The surface that this nanobody covers on the ParE-like toxin domain protein, from a type II bacterial toxin-antitoxin system, is part helix and part strand. The helices carry many charged side chains, mostly acidic, and hydrophobic residues lie where helix and strand meet. All structures and outcomes here are model predictions, not experimental measurements.

The target sequence is MSEGPQNREIDVYQSNRFEKALDKLPEKLQQIVEDEIDKIVDNPELGEQKKGDLSYLRVHKFKLNNQLTLLGYSWVENKIELYLLSLEPHENFYQAQKKAPKS

The starting nanobody is EVQLVESGGGVVQPGGSLRLSCAASGFTWSRGDMYWYRQAAGIERELIASIIGGGITNYVDSVKGRFTISRDNSENTMYLQMNSLRAEDTGLYYCAKTRFASIDGRVPPEDRLYWGQGTLVTVSS

Predicted starting complex, target first:
């Protein structure tokens, strides 16, 4: 009747900022974000770890509706916890690169 | 394809007990914050119990000590054990859920929740 020990899975948390950003997207775009979260769950160190005081933060870049998008998150390995912190377009960075022809 | 299905509602006499269940499917991950709401005829739907984050539970005063929310971590299923039922507990009981657990435990606006269809509880005199 009772089940044996439960299989472990990563606990995924979200900030209010992340929740609001995700909920504003059409369902098809939400699914794309969830697919990228799946990649992070499979490899929590996928995102670029920031330096210094922000070393808790990793940033994963991906395309969402032809726009470069940044997912900010933290991975707490010893607790097996993933914290989804922010989701925002990287349009300013992409536009800055297009306008820097001498580089 | 996200779906929440409540069950366990029915007719019970005052002082009786019922156990409601809410099975969630279509989520990539098993956890999010989960809530029970109820709605009596002609009244706004009200939050009555929550289970969030690492299992932190909260209740409105009118159900504290009588109702117990719990969650099966492996099955994405939530329960509401309702004891010492009163006529005023009659209503349609809704399960609601977020996609991911909230870091700070805030209750999101109702339009940010996934909802079940509800299960009817009637406490007849």
């Amino acid at each position: 009747m009772s089940e044996g020990p439960q299989n472990r899975e990563i606990d995924v948390y979200q900030s209010n900022r992340f929740e609001k950003a995700l909920d504003k997207l059409p369902e098809k775009l939400q699914q794309i974000v969830e697919d990228e979260i799946d990649k992070i769950v499979d490899n929590p160190e996928l995102g670029e770890q920031k330096k210094g005081d922000l070393s808790y933060l990793r940033v994963h870049k991906f395309k969402l509706n032809n726009q470069l998008t940044l997912l900010g998150y933290s991975w707490v390995e010893n607790k097996i916890e993933l914290y989804l912190l922010s989701l925002e377009p990287h349009e300013n960075f992409y536009q800055a690169q297009k306008k820097a022809p001498k580089s | 394809e996200v779906q929440l299905v409540e069950s366990g509602g029915g007719v019970v006499q005052p002082g009786g007990s019922l156990r409601l269940s809410c099975a969630a499917s279509g989520f990539t991950w098993s956890r999010g914050d989960m809530y029970w709401y109820r709605q009596a005829a002609g009244i706004e739907r009200e939050l009555i119990a929550s289970i969030i984050g690492g299992g932190i539970t909260n209740y409105v005063d009118s159900v504290k000590g009588r109702f117990t929310i719990s969650r099966d971590n492996s099955e994405n299923t939530m329960y509401l054990q309702m004891n010492s039922l009163r006529a005023e507990d009659t209503g349609l009981y809704y399960c609601a859920k977020t996609r991911f657990a909230s870091i700070d435990g805030r209750v999101p606006p109702e339009d940010r929740l996934y909802w079940g269809q509800g299960t009817l509880v009637t406490v007849s005199s």

Numbering runs sequentially along each chain, without an antibody scheme. At the start, the binder's CDR3 residues F100, A101 and I103 lie along the target strand from V12 to Q14, making backbone hydrogen bonds. In the same loop, R99 pairs with target E34 and R112 rests against target K20. From CDR1, W29 covers target V12, I37, D38 and V41, while R31 pairs with target D11. Each variant is compared with the parent sequence, the best design so far, and its substitutions are kept only if computed binding goes up.

The substitution R31→H, in CDR1, leaves computed binding about the same. The salt bridge to target D11 gives way to glancing contact with E9 and D11, while binder R112 gains a bridge to target D23. The D11 bridge may be dispensable, or the new one may compensate.

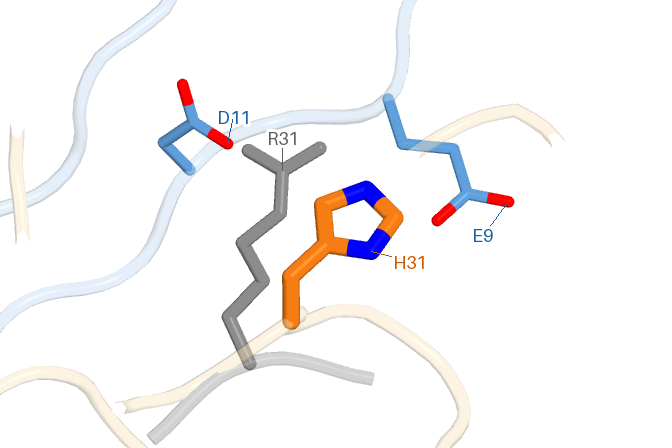
R31→H near target E9 and D11, with the old side chain gray, the new one orange and target residues blue. Here and below, any dashes link polar atoms that lie close in one sampled model; the description keeps to bonds found in a majority of the models.

With F100→V, in CDR3, computed binding goes down. Phenylalanine nestles among target V12, Q14, I37 and L84, whereas the valine variant cannot be placed reliably. Valine is also hydrophobic, but probably too short to fill the ring's space.

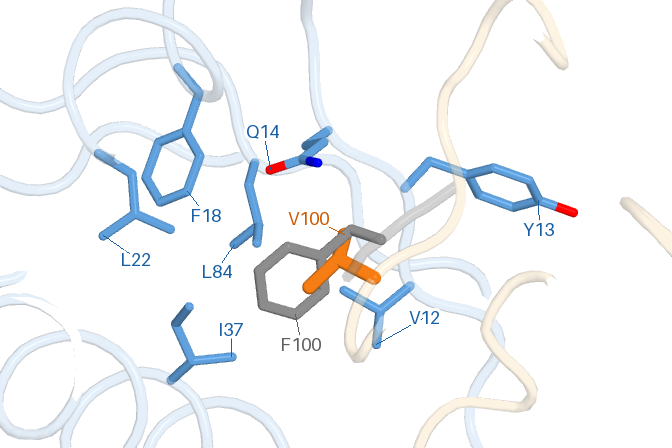
F100→V among target V12, Y13, Q14, F18, L22, I37 and L84.

T28→K/R112→H/Y114→H sends computed binding up and becomes the parent sequence. In CDR1, T28 only grazes target D38, but lysine forms salt bridges with both D35 and D38. In CDR3, position 112 trades contact with target K20 for hydrogen bonds to E19 and D23, and position 114 loses a faint contact with target Q30. Binder W29 also leaves target V12. A positive charge plausibly suits the acidic helix, but no single substitution can take the credit.

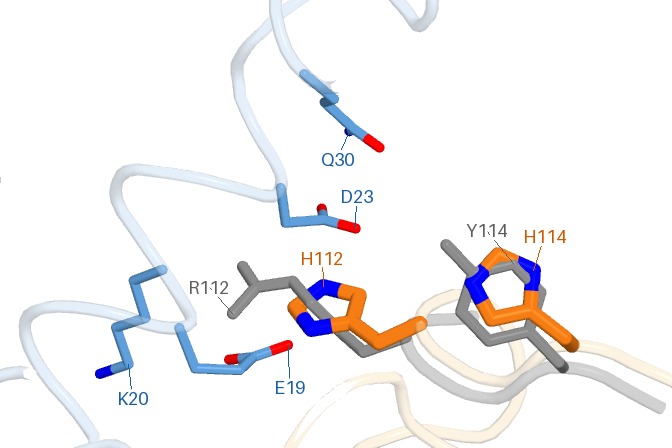
R112→H/Y114→H with target E19, K20, D23 and Q30.

Computed binding goes down with R99→L, in CDR3. Arginine makes salt bridges to target E27 and E34 and a hydrogen bond to Q30, while leucine merely leans against E34. This acidic patch seems to need the charged tip as well as the hydrocarbon stem.

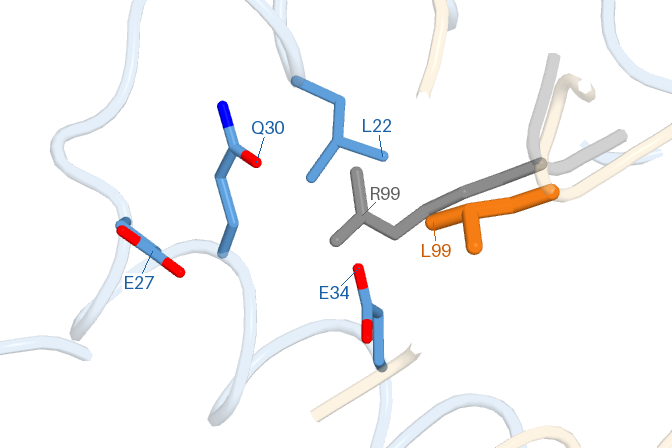
R99→L beside target L22, E27, Q30 and E34.

W29→Y, in CDR1, makes little difference to computed binding. Tryptophan lies against target I37, D38 and V41. Tyrosine keeps the V41 contact and hydrogen bonds to D38, including its backbone, so polar contacts may offset the reduced packing.

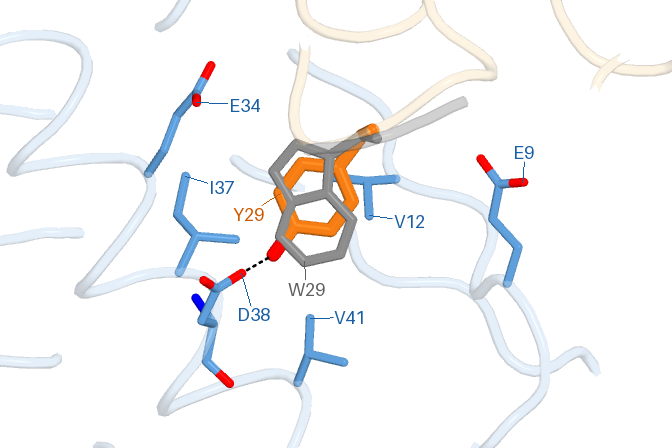
W29→Y near target V12, E34, I37, D38 and V41.

For the CDR3 variant F100→Q/A101→W/H112→Y, computed binding goes down sharply. In the parent sequence, F100 occupies the hydrophobic patch, A101 pairs its backbone with target V12 and Q14, and H112 hydrogen bonds to target E19 and D23. The variant has no dependable modelled arrangement. Polar glutamine may suit the patch poorly and tryptophan may crowd the strand, but the three effects cannot be separated.

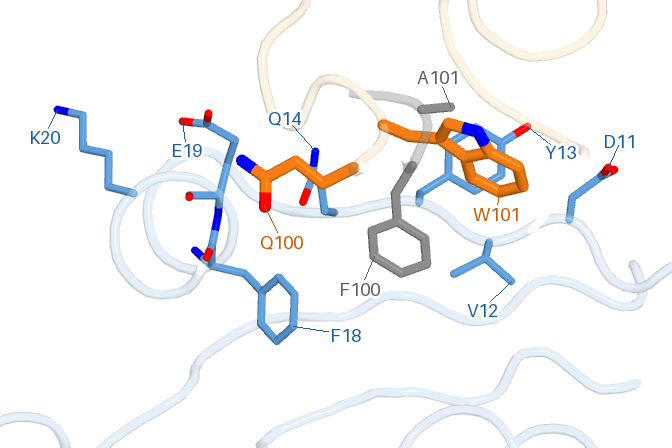
F100→Q/A101→W laid onto the earlier design's pose, with target residues including V12, Y13, Q14 and F18.

F100→T alone takes computed binding down a long way. The ring that meets target V12, I37 and L84 is gone, and the binder's placement becomes uncertain. Threonine resembles valine in shape, which again suggests that a small branched side chain cannot fill this site. Burying its hydroxyl may add a further cost.

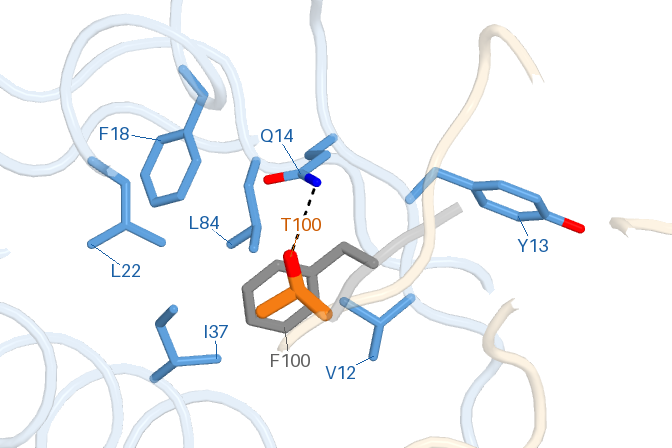
F100→T among target V12, Y13, Q14, F18, L22, I37 and L84.

Computed binding holds steady with R31→Q. Arginine touches target E9 and forms a salt bridge with D11, whereas glutamine hydrogen bonds to D11. Binder W29 also loses contact with target D38 and V41. As with histidine, a full positive charge seems unnecessary while position 31 faces D11.

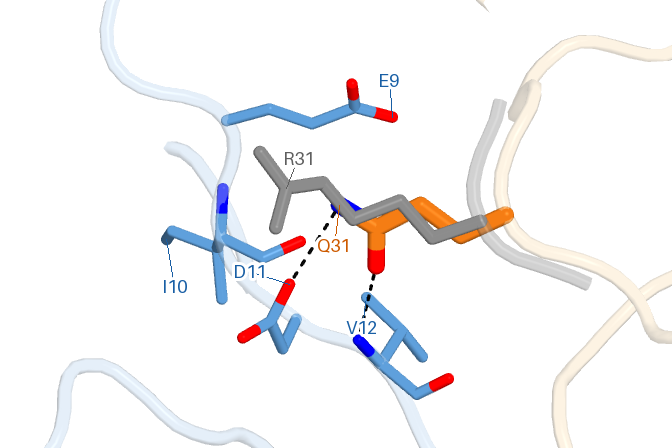
R31→Q beside target E9, I10, D11 and V12.

At the same position, R31→E brings computed binding down. Glutamate puts a negative charge next to target D11, where the salt bridge was. Binder W29 loses target V41, and binder H112 loses its hydrogen bond to target E19. Since histidine and glutamine are tolerated, repulsion is the likely cause.

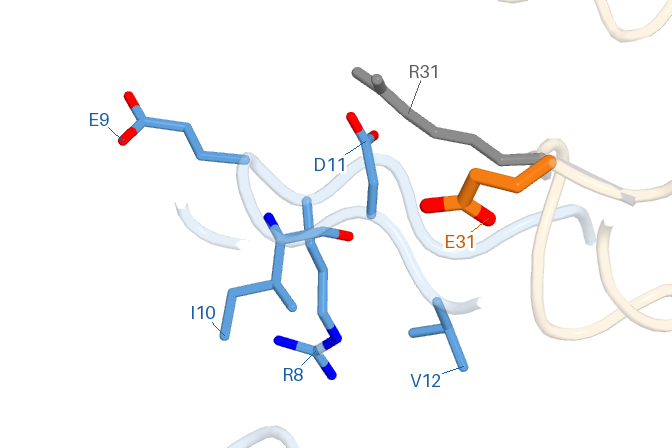
R31→E beside target R8, E9, I10, D11 and V12.

With W29→I, computed binding goes up, and the substitution joins the parent sequence. Tryptophan covers target I37, D38 and V41, yet isoleucine makes no lasting contact at all. Instead, binder R31 leaves target D11 for salt bridges with E34 and D38, and binder F100 gains contact with E34. Binder K28 gives up its bridge to target D35, and binder R99 its packing against E34. The smaller side chain may help by making room for R31 on the acidic helix, an example of how a residue can act through its neighbours.

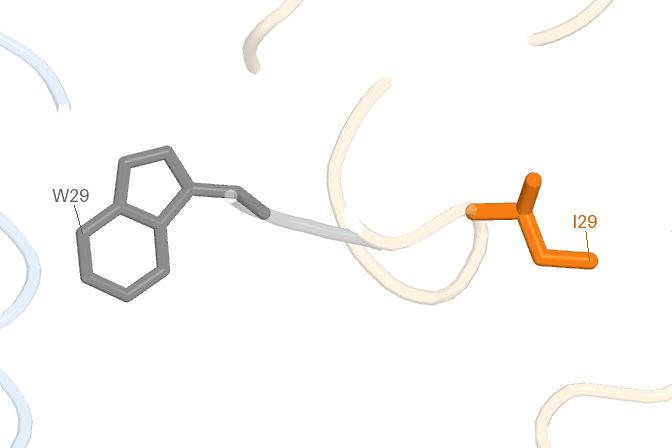
W29→I, with the old binder laid onto the new pose and no target residue close enough to draw.

R99→S/R106→L/H112→K, all in CDR3, drives computed binding far down. In the parent sequence, R99 engages target E27, Q30, Q31 and E34, R106 hydrogen bonds to target N16, and H112 to target E19. The variant yields no trustworthy structure of the complex. Losing R99 is a plausible contributor, given the leucine result, but the other substitutions may matter too.

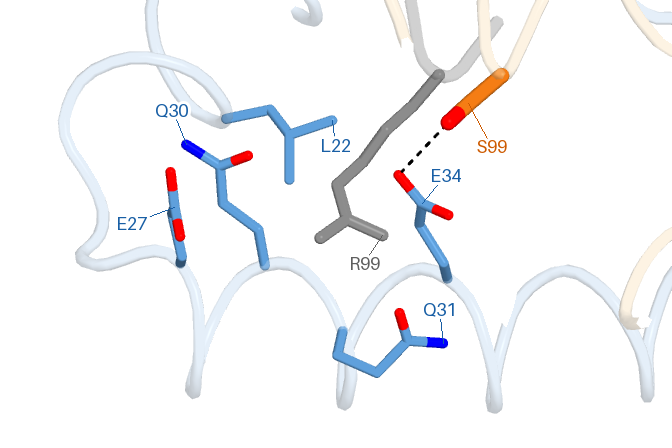
R99→S with target L22, E27, Q30, Q31 and E34.

Computed binding goes down steeply with R31→K. Arginine now bridges target E34 and D38, and the lysine variant cannot be positioned with confidence. Lysine keeps the charge but lacks the broad guanidinium group, which may be needed to span two carboxylates. The earlier tolerance of histidine and glutamine belongs to a different setting, with W29 present and position 31 facing target D11.

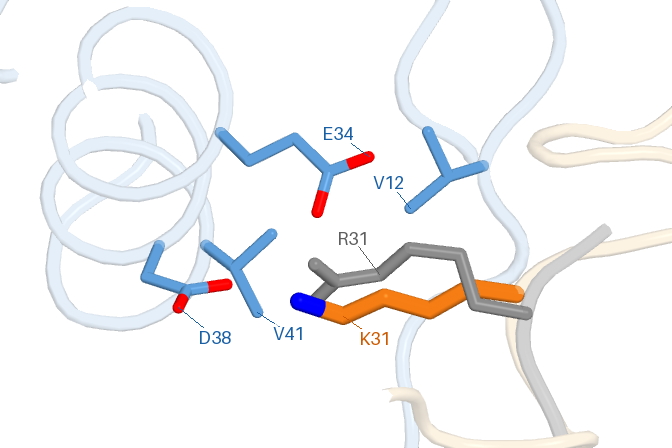
R31→K near target V12, E34, D38 and V41.

H112→A sends computed binding down by a large margin. Histidine hydrogen bonds to target E19 and touches D23, while alanine holds on to neither. Binder R31 also loses its bridge to target E34, although binder R99 gains packing there. A polar contact at position 112 may help steady the wider interface.

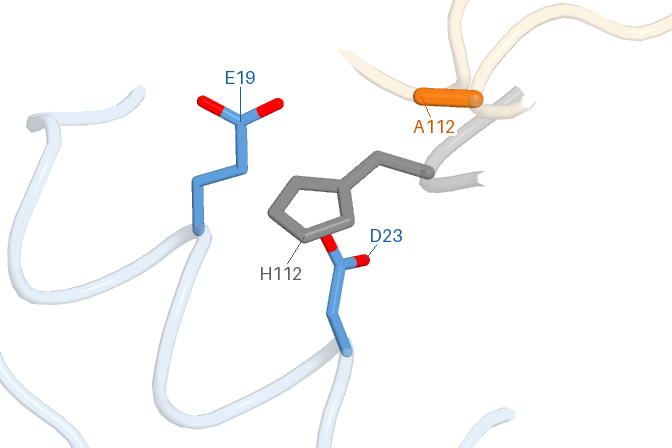
H112→A beside target E19 and D23.

Under H112→R, computed binding goes up, giving a new parent sequence. In place of histidine's contacts with target E19 and D23, arginine makes a salt bridge to E19 and a hydrogen bond to N16. Binder H114 also gains a hydrogen bond to target E27. These gains apparently outweigh the nearby positive charge of target K20. Arginine is the starting residue here, so a successful group of substitutions is worth revisiting one by one as its surroundings change.

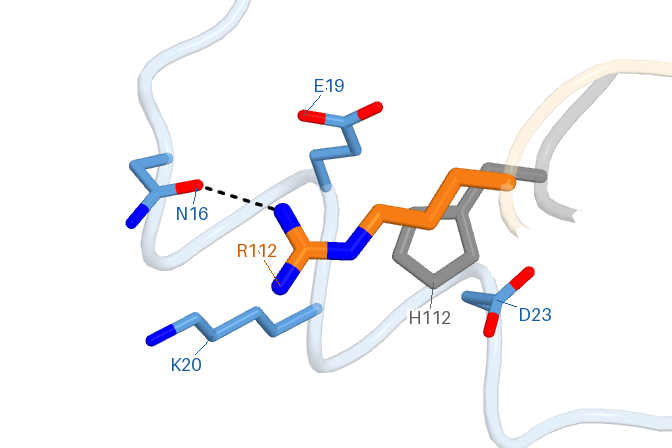
H112→R with target N16, E19, K20 and D23.

R112→S leaves computed binding essentially level, so arginine stays. Serine gives up the contacts with target N16 and E19, but hydrogen bonds to D23 and brings no positive charge near K20. Taken with the alanine result, this suggests that hydrogen bonding to this helix matters more than size.

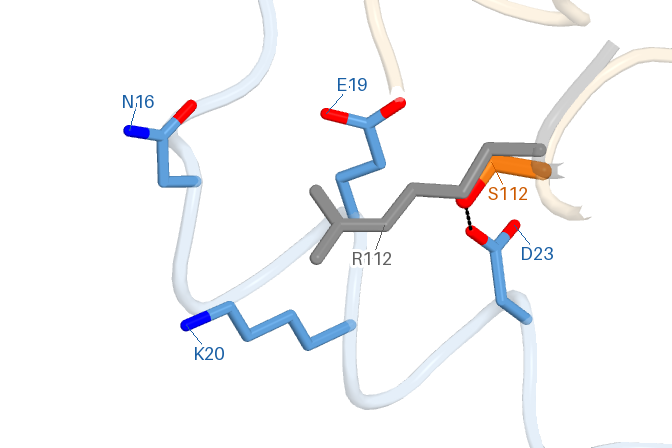
R112→S with target N16, E19, K20 and D23.

With S30→A/P108→N/D111→N, spanning CDR1 and CDR3, computed binding goes down greatly. Position 30 has no persistent target contact before or after, position 108 brushes target E19 either way, and position 111 loses a slight contact with target D23. Elsewhere, binder R31 gains contact with target V12, binder R112 loses its hydrogen bond to target N16 and its packing against E19, and binder H114 loses its bond to target E27. The substituted residues' own contacts do not explain so large a drop, though a change in loop shape might.

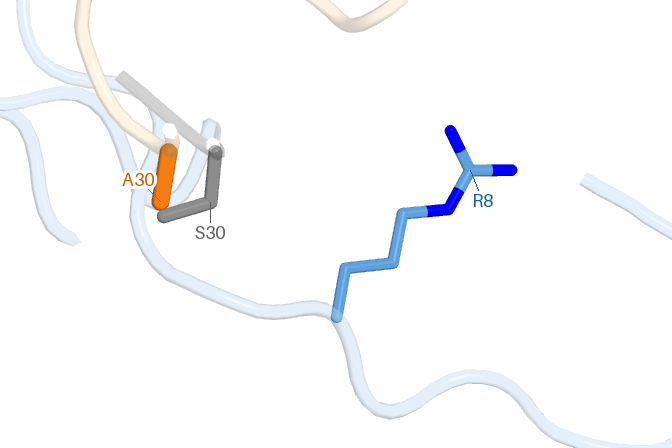
S30→A near target R8.

The best design overall carries T28→K/W29→I/Y114→H, with arginine back at position 112. Its computed binding is far above that of the start, and its interface is predicted with confidence.

Its sequence is EVQLVESGGGVVQPGGSLRLSCAASGFKISRGDMYWYRQAAGIERELIASIIGGGITNYVDSVKGRFTISRDNSENTMYLQMNSLRAEDTGLYYCAKTRFASIDGRVPPEDRLHWGQGTLVTVSS

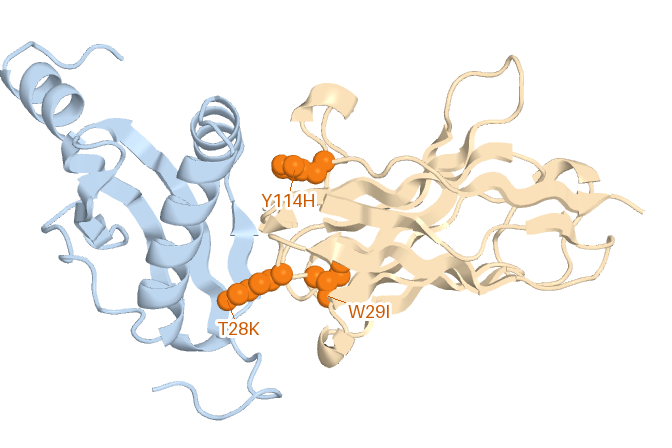
The whole final complex, with the target pale blue, the binder pale orange and side chains that differ from the start as orange spheres.

For this target, the predictions favor a hydrophobic centre with positive and polar residues around it. Binder F100 supplies a large aromatic ring among target V12, F18, L22, I37 and L84, while binder A101 and I103 lie against target Y13 and pair their backbones with Q14. The acidic helix favors arginine at binder position 99, facing target E27 and E34, and at position 31, facing target E34 and D38, with isoleucine preferred to tryptophan at neighbouring position 29. Binder position 112 favors a side chain that can bond to target E19 or D23, with arginine and serine about equal. Binder K28 and H114 add contacts to target D38 and E27, though neither is tested alone.

The predictions disfavor small side chains at binder position 100, leucine at 99, alanine at 112, and glutamate at 31, where even lysine fares badly once that position faces the helix. They also counsel care at positions 30, 108 and 111, where combined substitutions are costly despite little direct contact with the target.